# Designing a Minibinder Around an Exonuclease Tyrosine

A tyrosine sits on a strand of this TACK group exonuclease, offering a broad aromatic ring and a hydroxyl that can hydrogen bond. Helices on either side add nonpolar patches and charged side chains. Our starting minibinder, 71 residues long, reaches this site with its first and third helices.

Target: MLAVVIHNIYSSVKLVEAVDVYLEFPEVDILVISKAVSSAAQSGVPEAEKKAYLRGRRVLYVPNLEDVVEVLNLDRLYMIVPKRLGKSTFDPEVIRKELVDRRIGLVFTGGDMSFTSAELSLGIPTSLGFNELLPASSLMAISLFLLYPKI

Starting binder: MKYSKAEKKKLKKKALKTLKDDPGNVDALKLLAEISYIDDGDDEVGNIFVAALKRFGYEKEAKEVVEKAKQ

All structures and outcomes here are inferred from a model's predictions, not measured. Each variant is built on the best design so far, the incumbent, and compared with it. Substitutions always refer to the binder.

## The contacts of helices 1 and 3

Binder Leu16 rests against the target's Val62, Asp67 and Val71, and neighboring Lys17 also touches Val71. What do L16I and K17R do together?

Prediction: The pair is computed to be unfavorable, and the model cannot place the binder reliably. Both substitutions preserve chemical class, so shape may matter here.

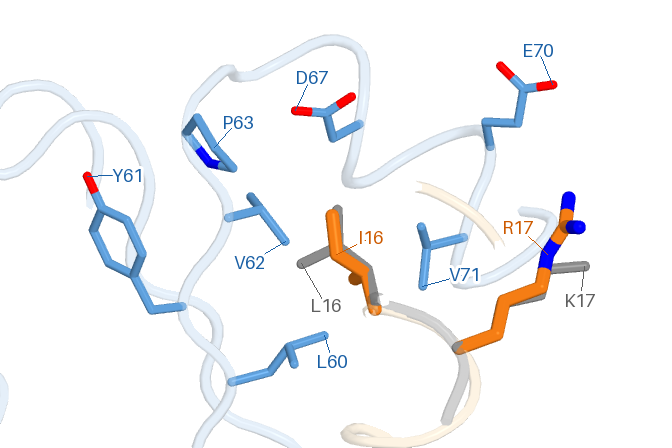
L16I and K17R near target Val62, Asp67 and Val71, with old side chains gray, new ones orange and target residues blue. Each close-up shows one of several predicted models, with close polar atoms joined by dashes; the text follows the consensus of the predictions, so the two can differ.

Binder Lys9 forms a salt bridge with target Glu70, while binder Glu44 touches target Ala41 and hydrogen bonds to the Ser38 backbone. What if K9E and E44R reverse both charges?

Prediction: The reversals are computed to be unfavorable, leaving the pose uncertain. Either could be responsible: glutamate would repel Glu70, and arginine cannot accept a hydrogen bond as a carboxylate does.

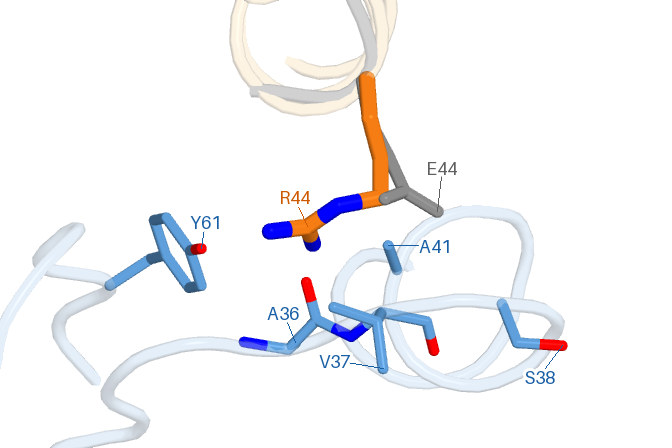
E44R overlaid on the incumbent's pose, near target Ser38 and Ala41.

On helix 3, binder Val45 touches the target's tyrosine, Tyr61, and binder Ile48 spans target Ala41, Val45 and Tyr61. How do V45D and I48F fare?

Prediction: This variant is computed to be unfavorable, with no dependable binding geometry. A partly buried charge or an oversized ring could explain it.

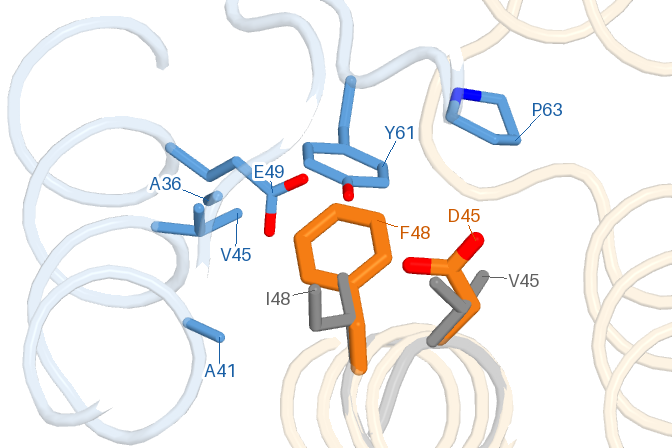
V45D and I48F overlaid on the incumbent's pose, around target Ala41, Val45 and Tyr61.

What about L16Y with V45I, enlarging the binder residues that meet target Val62, Asp67 and Val71 on one side and Tyr61 on the other?

Prediction: The extra bulk is computed to be unfavorable, and no clear pose emerges. Crowding at either spot is plausible.

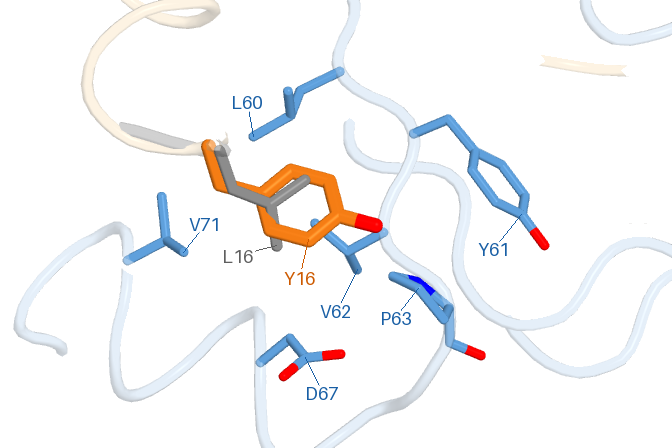
L16Y overlaid on the incumbent's pose, beside target Val62, Asp67 and Val71.

Binder Arg55 lies against target Glu49 and forms a salt bridge with it. What happens with R55A?

Prediction: Truncation is computed to be unfavorable, and the placement becomes unreliable. Alanine offers neither charge nor reach, and either loss may matter.

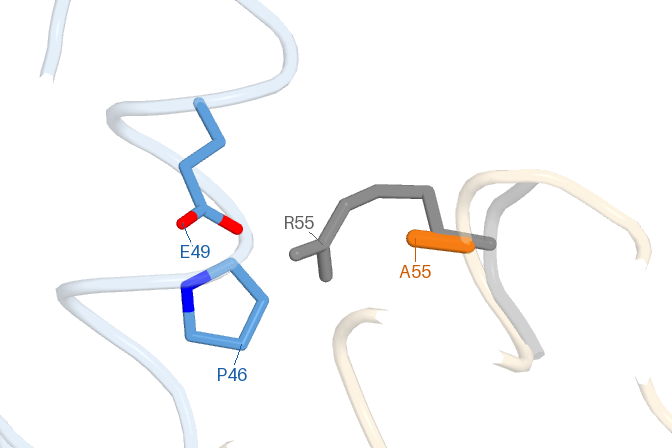
R55A overlaid on the incumbent's pose, near target Pro46 and Glu49.

## Tyr61 and the Val71 patch

Binder Met1 has no steady partner, whereas binder Val45 touches target Tyr61. How does M1G with V45N compare?

Prediction: This combination is computed to be favorable and becomes the incumbent. Asn45 keeps touching Tyr61 and adds a hydrogen bond to it, while binder Leu16 gains target Pro63. Gly1 still has no stable contact, so the asparagine is the likelier cause, though it is not tested alone.

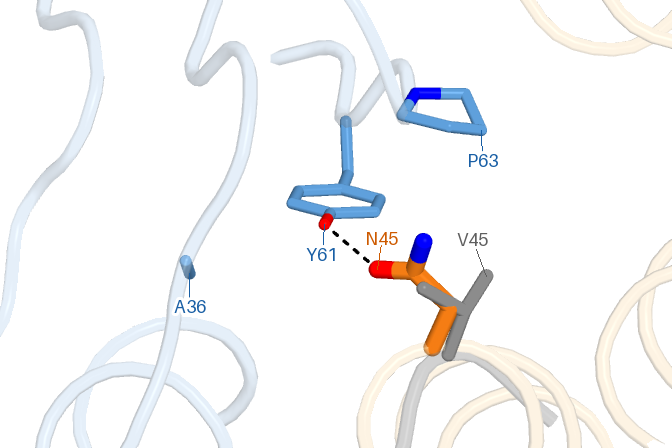
V45N beside target Tyr61 and Pro63.

Binder Leu16 now meets target Val62, Pro63, Asp67 and Val71. What does L16I do by itself?

Prediction: It is computed to be strongly unfavorable, without a trustworthy pose. Isoleucine branches closer to the backbone than leucine, which may fit this patch poorly.

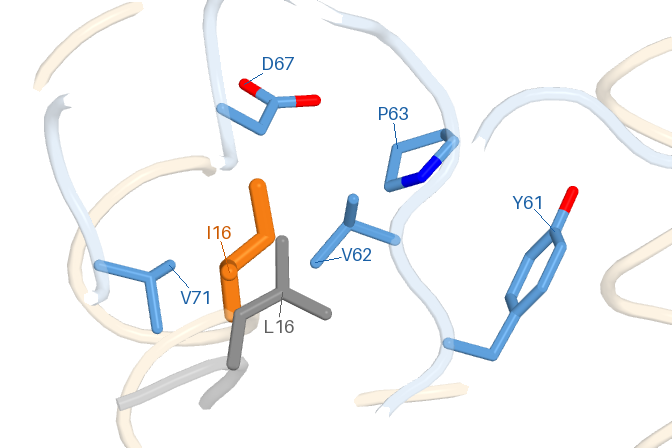
L16I near target Val62, Pro63, Asp67 and Val71.

Binder Lys17 leans on target Val71. What follows from the charge reversal K17E?

Prediction: The reversal is computed to be favorable and is carried forward. Glu17 touches Val71 just as lysine does, so the contacts do not explain the gain.

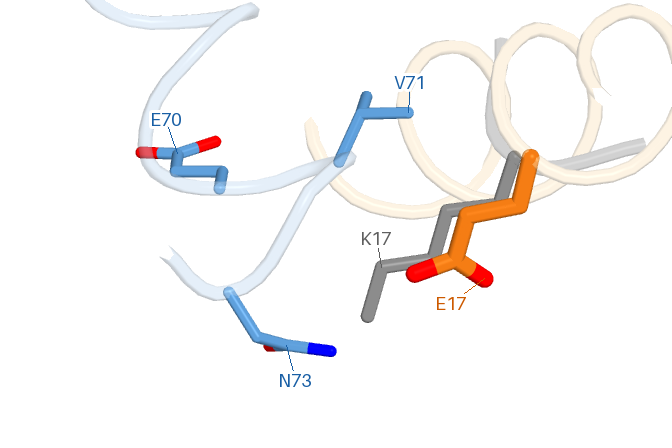
K17E near target Glu70, Val71 and Asn73.

With Glu17 in place, binder Leu16 still covers target Val62, Pro63, Asp67 and Val71. How does L16I behave in this background?

Prediction: Again the substitution is computed to be strongly unfavorable. This time there is a pose, in which Ile16 keeps those partners and adds target Leu60. However, binder Lys20 loses target Leu72, and binder Glu44 loses target Ala41. Despite some new contacts elsewhere, isoleucine may seat the binder less well.

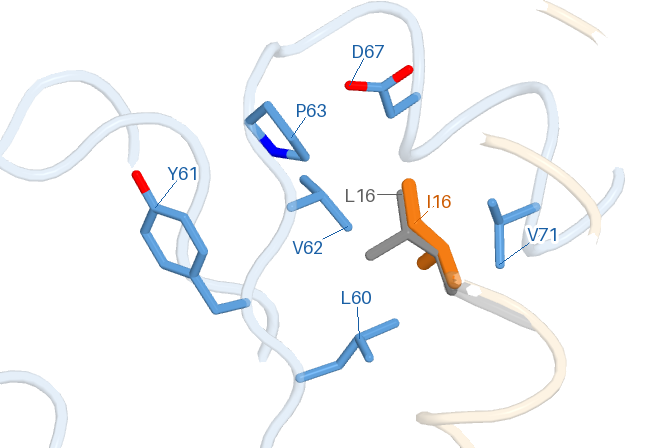
L16I among target Leu60, Val62, Pro63, Asp67 and Val71.

## The rim and the Ala41 patch

Binder Lys13 touches target Glu70, and binder Arg55 contacts target Lys50 while pairing with Glu49. What is the effect of K13Y and R55V?

Prediction: Together they are computed to be very unfavorable, and the model settles on no convincing arrangement. Each removes a positive charge near a target glutamate, a possible shared reason.

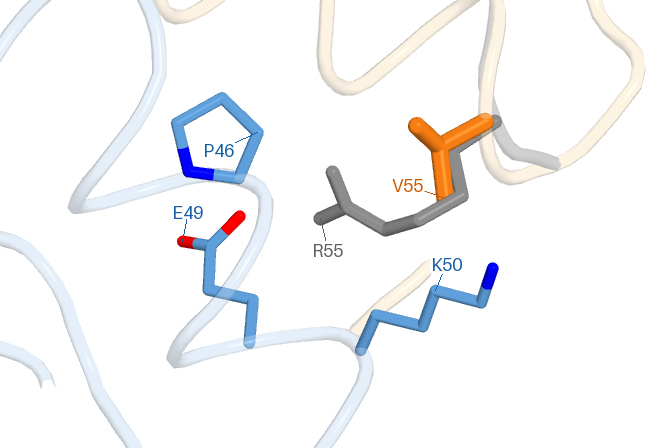
R55V overlaid on the incumbent's pose, near target Glu49 and Lys50.

Binder Ile48 covers target Ala41, Val45 and Tyr61. What if I48A trims it to a methyl group?

Prediction: Trimming is computed to be strongly unfavorable. Ala48 reaches only Tyr61, and binder Asn45 no longer lies against that ring. Removing this much nonpolar bulk, with nothing to replace it, probably leaves a gap.

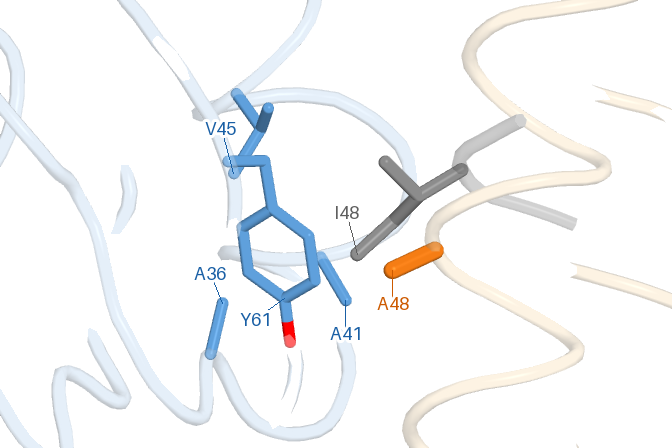
I48A facing target Ala41, Val45 and Tyr61.

Binder Lys20 touches target Arg58 and Leu72, close to the positive charges of Arg58 and Arg103. Binder Glu44 meets target Val37, Ala41 and the Ser38 backbone. How do K20D and E44V fare?

Prediction: The variant is computed to be highly unfavorable, and its pose is doubtful. Aspartate might seem to suit the arginines, but it lacks lysine's reach, and valine cannot make a side-chain hydrogen bond to Ser38. Their effects cannot be separated.

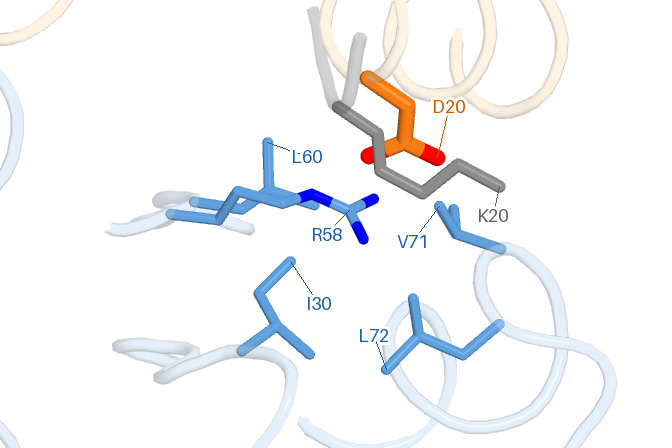
K20D overlaid on the incumbent's pose, near target Arg58 and Leu72.

What does I48H do, placing a polar ring where isoleucine meets target Ala41, Val45 and Tyr61?

Prediction: Histidine is computed to be unfavorable. It retains target Val45 and Tyr61 but loses Ala41, and binder Glu44 loses its hydrogen bond to target Ser38. A flat, polar ring likely matches this nonpolar patch poorly.

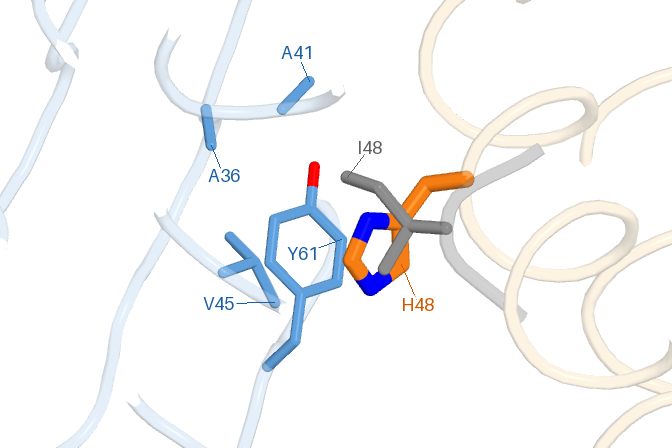
I48H beside target Ala41, Val45 and Tyr61.

## Between Tyr61 and Glu49

One helical turn beyond Ile48 and its partners, target Ala41, Val45 and Tyr61, binder Ala52 only grazes target Glu49. What if I48A and A52I exchange the two side chains?

Prediction: The exchange is computed to be favorable and becomes the incumbent. Ala48 touches Ala41 and Tyr61, while Ile52 takes over target Val45 and lies against Glu49. Binder Asn45 also gains a hydrogen bond to the target's Pro63 backbone. Since I48A alone does badly, Ile52 appears to compensate, supplying the missing bulk one turn along.

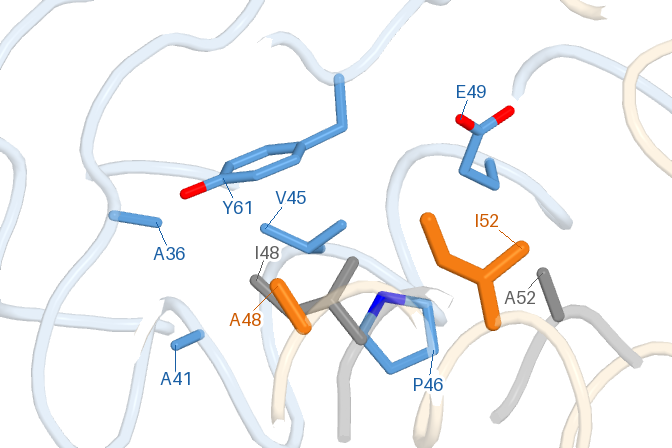
I48A and A52I along target Ala41, Val45, Glu49 and Tyr61.

Binder Asn45 now touches target Tyr61 and Pro63 and hydrogen bonds to both. How does the shorter side chain of N45S fare?

Prediction: Serine is computed to be strongly favorable and is kept. It gives up the hydrogen bond to Pro63 but preserves the one to Tyr61 and still touches both residues. Binder Phe56 gains target Glu49 and Lys50, suggesting that the smaller residue lets helix 3 settle more snugly.

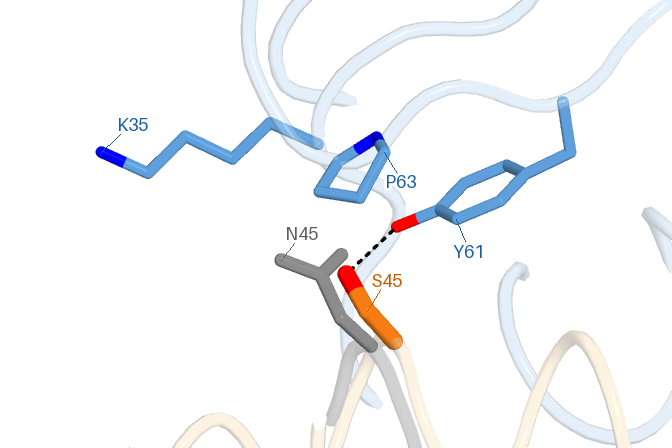
N45S beside target Tyr61 and Pro63.

Binder Ile52 rests on target Val45 and Glu49. What does I52L change?

Prediction: The swap is computed to be about neutral, so the incumbent stays. Leu52 keeps both partners. Binder Arg55 regains its salt bridge with Glu49, while binder Phe56 loses target Lys50 and Tyr53. Branching seems less critical here than at position 16.

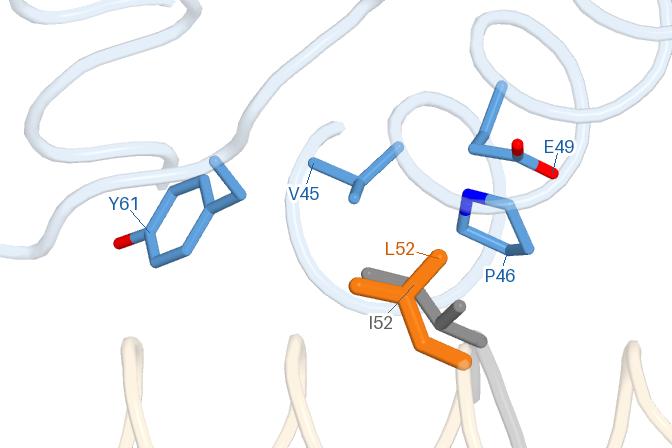
I52L near target Val45 and Glu49.

Binder Ser45 hydrogen bonds to target Tyr61 and touches both it and Pro63, while Ile52 covers target Val45 and Glu49. What about S45D with I52V?

Prediction: These substitutions are computed to be strongly unfavorable. Asp45 keeps the hydrogen bond and Pro63 but no longer lies against Tyr61. Val52 meets target Pro46 and Glu49 but misses target Val45. The added charge, the shorter reach or both may be to blame.

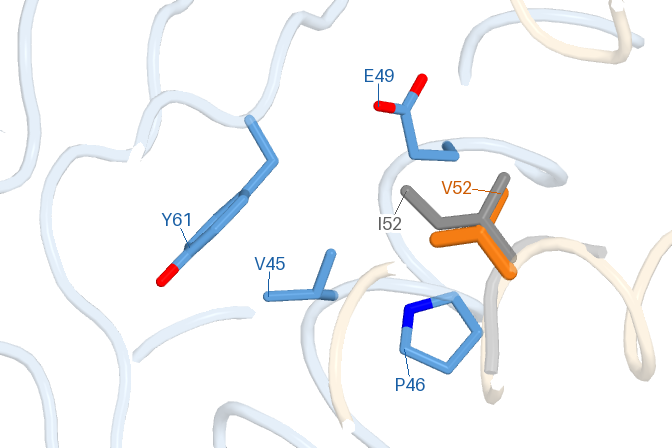
I52V near target Val45, Pro46 and Glu49.

How does I52M compare, with a flexible chain replacing isoleucine against target Val45 and Glu49?

Prediction: Methionine is computed to make little difference and is not adopted. It keeps both partners and adds target Pro46, consistent with a position that accepts several sizeable nonpolar side chains.

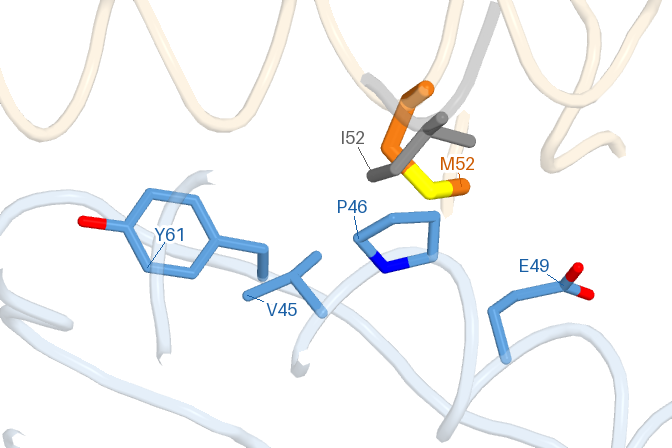
I52M beside target Val45, Pro46 and Glu49.

## The whole interface

The best design carries M1G, K17E, V45S, I48A and A52I. It is computed to be far more favorable than the start, with a confidently predicted interface.

Final binder: GKYSKAEKKKLKKKALETLKDDPGNVDALKLLAEISYIDDGDDESGNAFVAILKRFGYEKEAKEVVEKAKQ

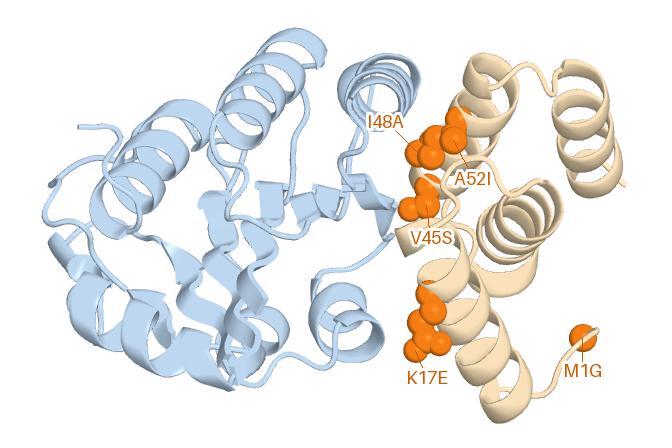
The final complex, with the target pale blue, the binder pale orange and side chains that differ from the start as orange spheres.

At the center, the predictions favor a small, uncharged hydrogen-bonding residue at binder position 45, with serine the best tried against target Tyr61. Binder Phe49, never varied, also touches Tyr61 and Pro63. Target Val45 appears to need nonpolar cover, best supplied by pairing alanine at binder position 48 with isoleucine, leucine or methionine at 52. On helix 1, leucine is preferred at 16, against target Val62, Asp67 and Val71, and glutamate is preferred to lysine at 17, for unclear reasons.

Around the rim, the modelled binder keeps salt bridges from Lys9 to target Glu70 and from Asp21 to target Arg58, along with Glu44's hydrogen bond to target Ser38. Binder Arg55 and Phe56 cover the target helix around Lys50.

The predictions argue against isoleucine at binder position 16, histidine at 48, shrinking 48 without enlarging 52, and trimming Arg55 to alanine. Aspartate at 45 and replacements of Lys9, Lys13, Lys20 or Glu44 also warrant caution, although each appears only alongside another substitution.